Client: The target is a bacteriocin immunity protein: MVNKTEVVNTMQALVSELQKNHAQSETTSYVSETLQKLKKSDGVAFTGSLQLFFNQANIVKISDNIQLNKEEKTLWRKLFAFNSLGNNLWGASL

The starting design is an 81-residue minibinder: NLLRRYYNFNRRFARKYPHLAQQAINQLINDGDEEQIAQQYGEEEEDFGDDEGLSPEVARYLRKFPRFLYTIFSRILAKQQ

The two are predicted to dock like this:
Amino acid sequence: MVNKTEVVNTMQALVSELQKNHAQSETTSYVSETLQKLKKSDGVAFTGSLQLFFNQANIVKISDNIQLNKEEKTLWRKLFAFNSLGNNLWGASL
Amino acid sequence: NLLRRYYNFNRRFARKYPHLAQQAINQLINDGDEEQIAQQYGEEEEDFGDDEGLSPEVARYLRKFPRFLYTIFSRILAKQQ
């Protein structure tokens, strides 16, 4: 079961760190835009937006060629841990 | 076979742009993304054969994530214009 408050709080912390070190990067813009969509949504819309993020985030980041510091890596992994908890549901939907 | 087509493209990319291929793979390793990518794309490892001209590490990842790396390398090439 995915907790919206925990997801949003984790992604907000990640955006804050990315803005310190990578403010102009495509990755920062993408995560920030996703955060705003998640805050404004619930139910199926929230789940769909989050699934899109899990599908696209690593493509954006690796293509963007940015290096995450320790705090950013920790938050990135923590955020993706929510996908692992729902993996059966998300994987079946894909 | 589509996975072989992805691998062949990725191999050509890695032979032509070894620094860009290694850079993407290093980022995947350093950031701990491998587990996340396996969850989203699966591990699609097959014996594709010829990896001549590739380092062992690069060859291993091209075999492990052919579809994911195809998407990455295609995106990198699009940015090169």
């Amino acid at each position: 079961m995915v907790n919206k408050t925990e997801v949003v709080n984790t992604m907000q912390a990640l955006v804050s760190e990315l803005q310190k070190n990578h403010a102009q990067s495509e990755t920062t813009s993408y995560v920030s835009e996703t955060l705003q969509k998640l805050k404004k949504s619930d139910g199926v819309a929230f789940t769909g937006s989050l699934q899109l993020f899990f599908n696209q985030a690593n493509i954006v980041k690796i293509s963007d060629n940015i290096q995450l510091n320790k705090e950013e890596k920790t938050l990135w992994r923590k955020l993706f841990a929510f996908n692992s908890l729902g993996n059966n549901l998300w994987g079946a939907s894909l | 076979n589509l996975l072989r087509r992805y691998y062949n493209f990725n191999r050509r990319f890695a032979r032509k742009y070894p620094h860009l291929a290694q850079q993407a793979i290093n980022q995947l390793i350093n950031d701990g993304d491998e587990e996340q990518i396996a969850q989203q794309y699966g591990e699609e490892e097959e014996d594709f054969g010829d990896d001549e001209g590739l380092s062992p590490e690069v060859a291993r990842y091209l075999r492990k994530f052919p579809r994911f790396l195809y998407t990455i390398f295609s995106r990198i090439l699009a940015k090169q214009q």

Where do they meet?

Consultant: All structures and binding effects here are computed predictions, not experimental findings. Binder helix 5 lies against the target's hydrophobic I59 and I62 and reaches its E26 and S63. Helix 2 meets target K61 and the loop around N65, while helix 3 faces target F54, N55, N58 and F80. Each round mutates the reference, meaning the best binder so far.

Client: Binder A24 only grazes target I62, as G32 does target R77. What's the binding outcome of A24->G with G32->A?

Consultant: A large predicted reduction, with no reliable bound arrangement. Glycine may loosen helix 2, or alanine may strain the loop after it, but the effects can't be separated.

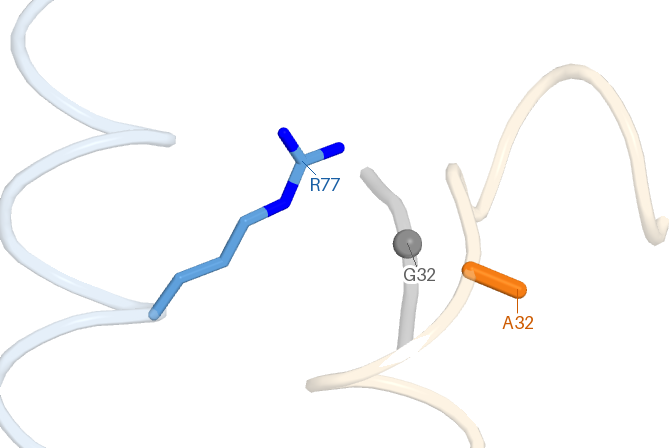
G32->A near target R77, with the old side chain gray, the new one orange and target residues blue. Only one of the repeated predictions is pictured each time, with dashes for its possible hydrogen bonds; the description keeps to bonds found in a majority of the models.

Client: Binder Q27 hydrogen-bonds to the target backbone at K61 and I66 and rests against I62 and N65. Q36 bonds to target N58 and touches F80. Would Q27->S with Q36->V make a stronger or weaker binder?

Consultant: Neither; predicted binding is comparable, and the reference stays. S27 still touches target I62, and V36 target F80. The lost hydrogen bonds seem dispensable in this combination.

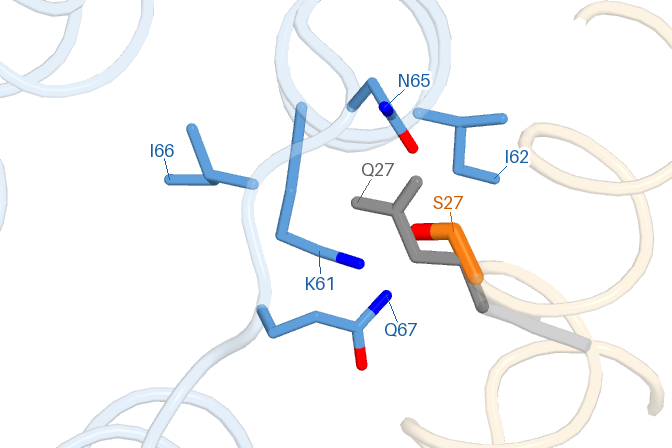
Q27->S beside target K61, I62, N65 and I66.

Client: Binder I72 sits against target I59 and I62. Does I72->W raise, lower or preserve binding?

Consultant: It lowers predicted binding sharply, and no convincing complex forms. Tryptophan is probably too bulky to let helix 5 settle on this patch.

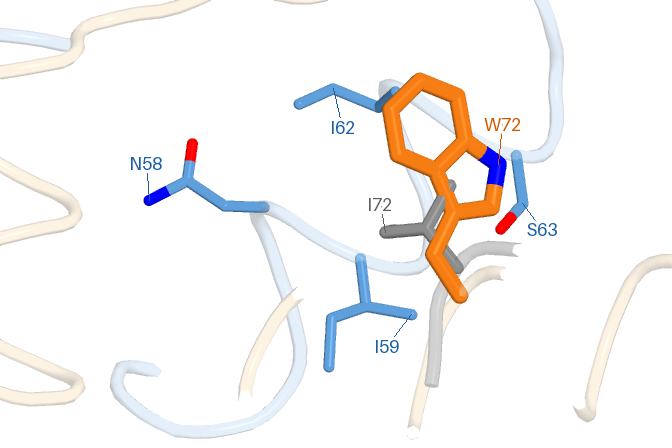
I72->W with target I59, I62 and S63.

Client: Binder F68 covers target N58, I59 and I62, while G32 skims target R77. What's the verdict on G32->Q with F68->T?

Consultant: Unfavorable: weaker predicted binding. T68 has no lasting contact, Q32 only brushes target N58, and the binder shifts, with Q27 trading its backbone bonds for one to target N65. Losing the aromatic ring is a plausible cause, though the loop mutation may contribute.

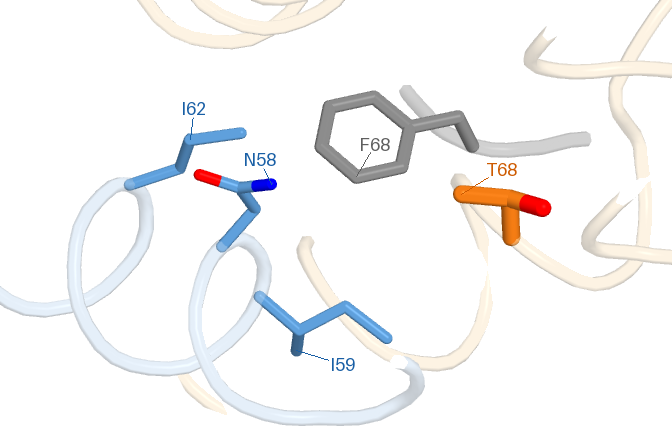
F68->T facing target N58, I59 and I62.

Client: Binder R75 forms a salt bridge with target E26 and touches S63. Is the R75->H variant predicted to bind more strongly?

Consultant: No, more weakly. H75 lies against target I59 and S63, but the bridge is gone, presumably because histidine is shorter and mostly uncharged.

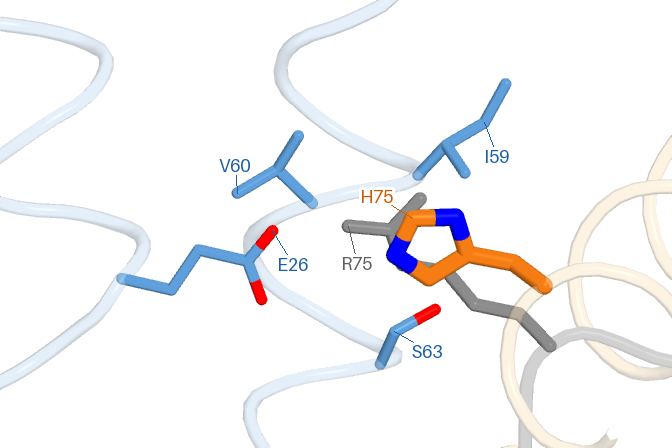
R75->H among target E26, I59 and S63.

Client: Binder Q39 has only glancing contact with target N83, S84 and N87. What comes of Q39->A?

Consultant: No meaningful predicted shift, so it isn't kept. A39 just brushes target N88, suggesting that this peripheral position contributes little.

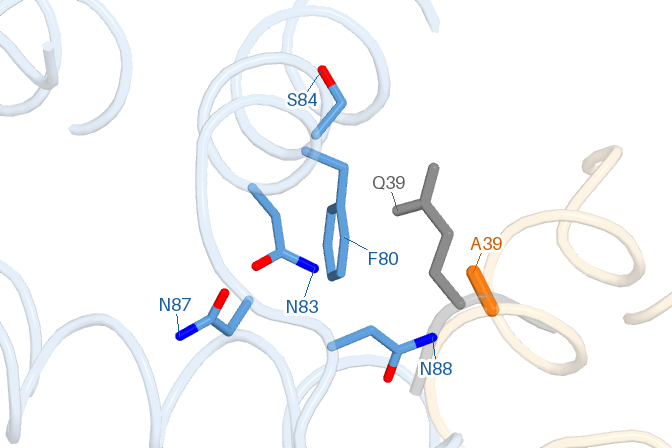
Q39->A near target N83, S84, N87 and N88.

Client: Binder L28 grazes target I62. D31 makes a salt bridge with target K61, and its backbone bonds to target R77. Would you call L28->M with D31->Y stronger or weaker?

Consultant: Much weaker, by prediction, with no dependable placement on the target. Replacing the lysine's charge partner with a bulky ring could explain it, but neither mutation is tested alone.

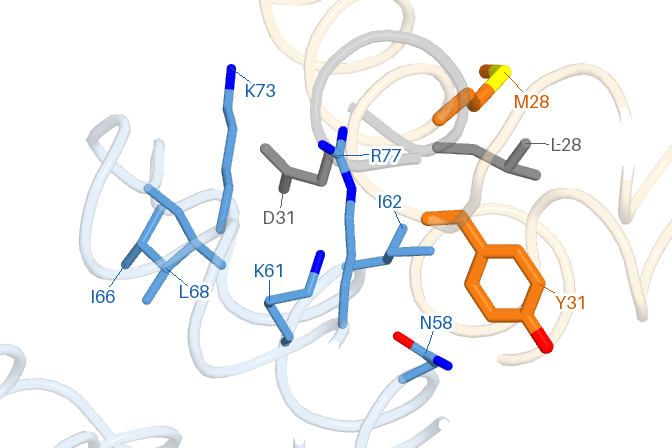
D31->Y and L28->M laid onto the earlier design's pose, near target K61, I62 and R77.

Client: Binder D33 also forms a salt bridge with target K61, and touches N58. Does D33->A raise, lower or preserve binding?

Consultant: It raises predicted binding and becomes the reference. A33 loses the bridge and hardly reaches target N58, so the contacts don't explain the gain. Perhaps, with binder D31 already paired to that lysine, a second carboxylate costs more to strip of water than it returns.

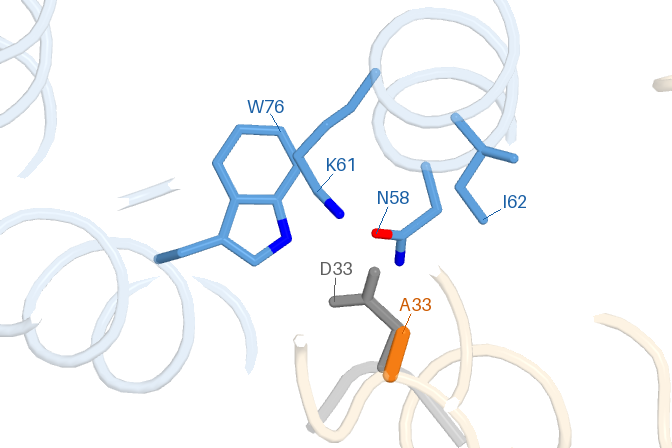
D33->A beside target N58, K61 and I62.

Client: Binder Q36 now hydrogen-bonds to target N58 and W76 and leans on F80. What's the verdict on Q36->R?

Consultant: Unfavorable: far weaker predicted binding, without a credible docked structure. Arginine may be too long here, and nearby target R77 could repel it.

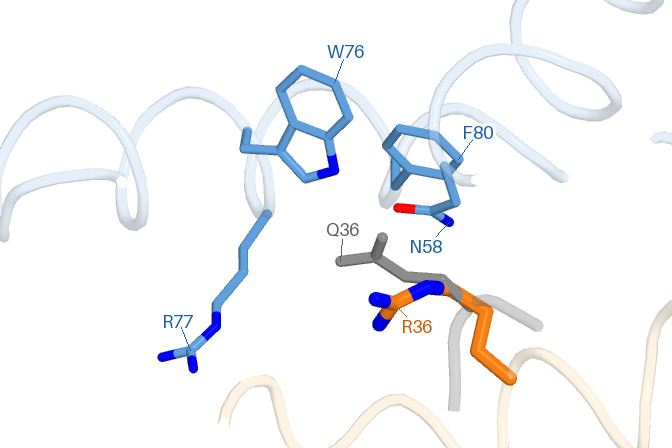
Q36->R with target N58, W76, R77 and F80.

Client: Binder K79 pairs with target E26 and bonds to the backbone of target S63. Is K79->L, together with Q36->H at that same glutamine, predicted to bind more strongly?

Consultant: No, far more weakly. H36 keeps target F80 but bonds to N83 in place of N58 and W76, and L79 scarcely meets target S63. Leucine can't supply lysine's charge, which probably matters, though either mutation could be responsible.

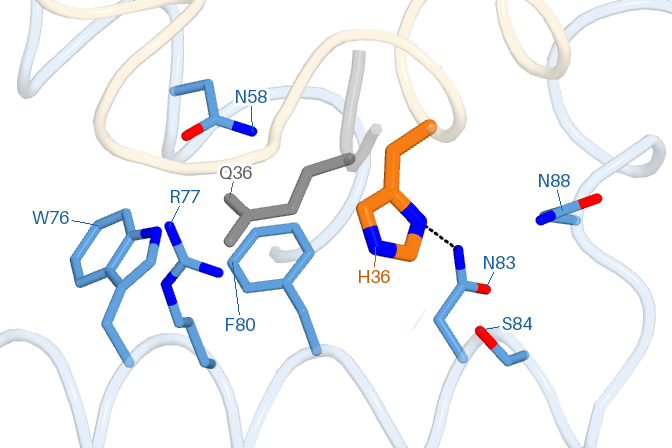
Q36->H among target N58, W76, F80 and N83.

Client: What's the outcome of Q36->M alone, again replacing the amide that bonds to target N58 and W76?

Consultant: A predicted reduction. M36 stays against target F80 but makes neither bond. Since valine is tolerated in an earlier pairing, lost bonds may be only part of the cause; the longer methionine may also fit less well.

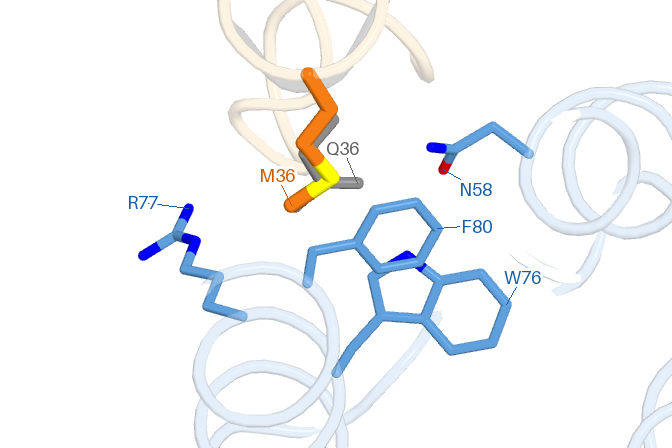
Q36->M near target N58, W76 and F80.

Client: Binder F68 still spans target N58, I59 and I62. Would F68->D give a stronger or weaker binder?

Consultant: A far weaker one is expected. D68 makes only faint contact with target I59, and binder Y41 loses its bond to the backbone of target N55. As with threonine, a small polar group probably can't cover this hydrophobic patch.

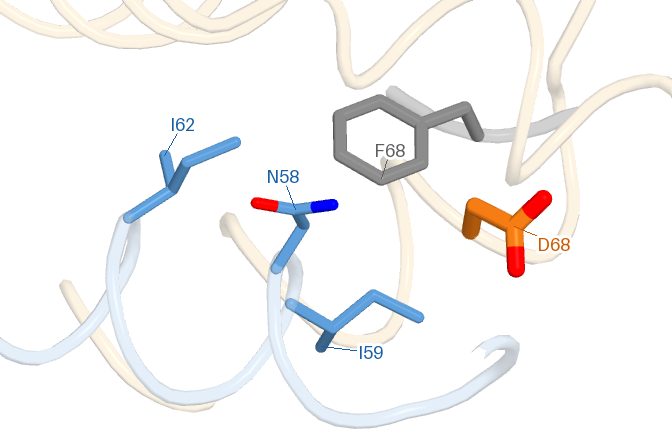
F68->D opposite target N58, I59 and I62.

Client: Back at binder I72, against target I59 and I62, does I72->V raise, lower or preserve binding?

Consultant: It raises predicted binding greatly and joins D33->A in the reference. V72 rests on target I59 and S63. Valine remains hydrophobic with one carbon fewer, which may let helix 5 seat more comfortably.

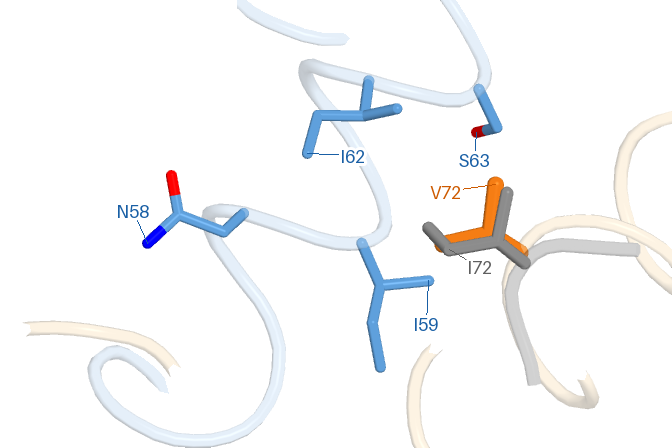
I72->V beside target I59, I62 and S63.

Client: Binder A33 lightly brushes target N58, and T71 touches target I59. What's the verdict on A33->L with T71->L?

Consultant: Favorable: stronger predicted binding, and both enter the reference. L33 reaches target K61 and I62, L71 keeps target I59, and binder Q27 rearranges its hydrogen bonds. The leucines plausibly extend the hydrophobic cover, though neither can be credited alone.

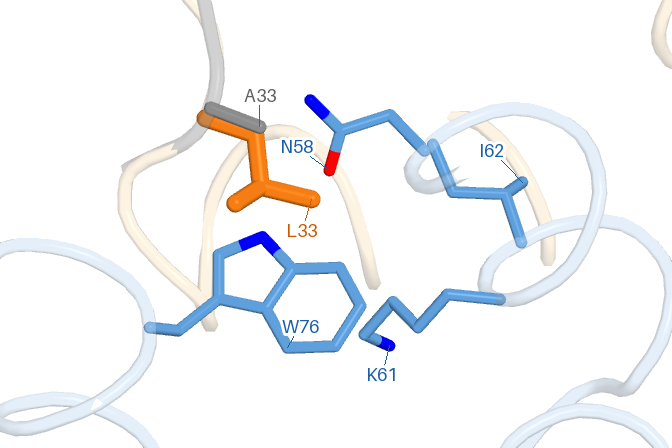
A33->L with target N58, K61 and I62.

Client: The backbone of binder N30 bonds to target K73, and I37 skims target N58 and I62. Is N30->R with I37->R predicted to bind more strongly?

Consultant: No, much more weakly. R30 only grazes target Q67, R37 finds no stable partner, and binder Q23 and Q27 lose hydrogen bonds. Added positive charge may be unwelcome near target K61 and K73, or losing I37 may disturb the binder's own packing.

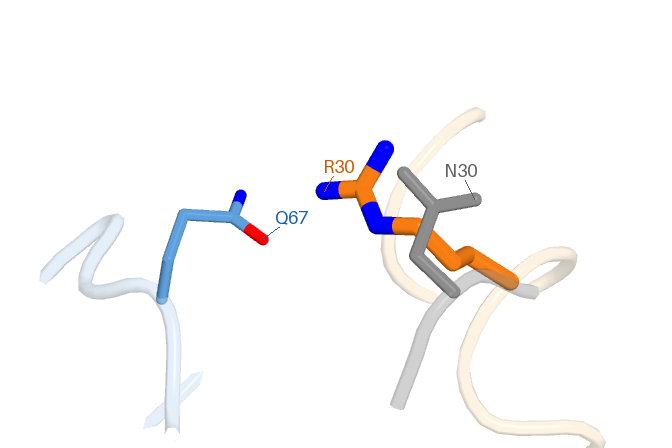
N30->R near target Q67.

Client: Binder V72 now nestles against target I59 and I62. What's the outcome of V72->F?

Consultant: A large predicted reduction. F72 meets target I62 and S63 but leaves I59, while binder R75 and I76 lose their packing against that serine. Like tryptophan, the ring probably crowds the helix away.

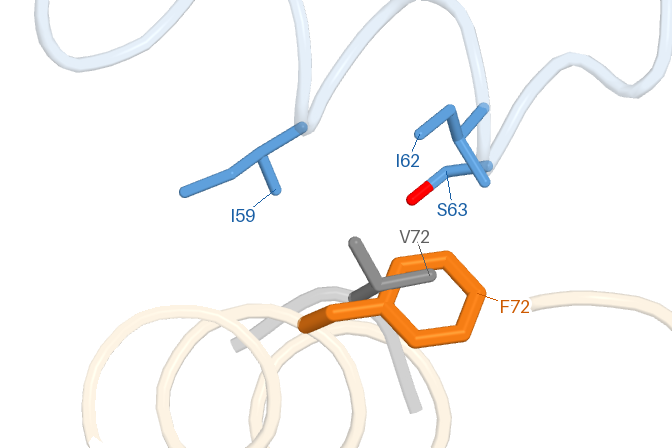
V72->F facing target I59, I62 and S63.

Client: Which design is best overall?

Consultant: The one carrying D33->L, T71->L and I72->V. It is predicted to bind far better than the start, with a confidently modelled interface: NLLRRYYNFNRRFARKYPHLAQQAINQLINDGLEEQIAQQYGEEEEDFGDDEGLSPEVARYLRKFPRFLYLVFSRILAKQQ

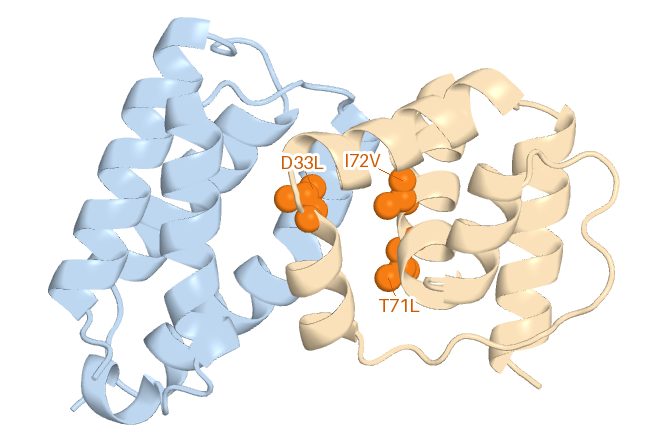
The whole final complex, with the target pale blue, the binder pale orange and side chains that differ from the start as orange spheres.

Client: So what does this target want from a binder?

Consultant: The predictions favor closely fitted hydrophobic cover over target I59 and I62: phenylalanine at binder position 68, a small valine at 72, and leucines at 33 and 71, supported as a pair. Around that core, they favor long positive side chains at 75 and 79 near target E26 and S63, aspartate at 31 for target K61, and glutamine at 36 between target N58 and F80. The evidence for 31 and 79 comes only from paired mutations, and positions 27 and 39 appear more forgiving.

They disfavor large rings at binder position 72, aspartate at 33 or 68, and arginine or methionine at 36. Less certainly, they argue against arginines at 30 and 37 and against replacing the loop glycine at 32.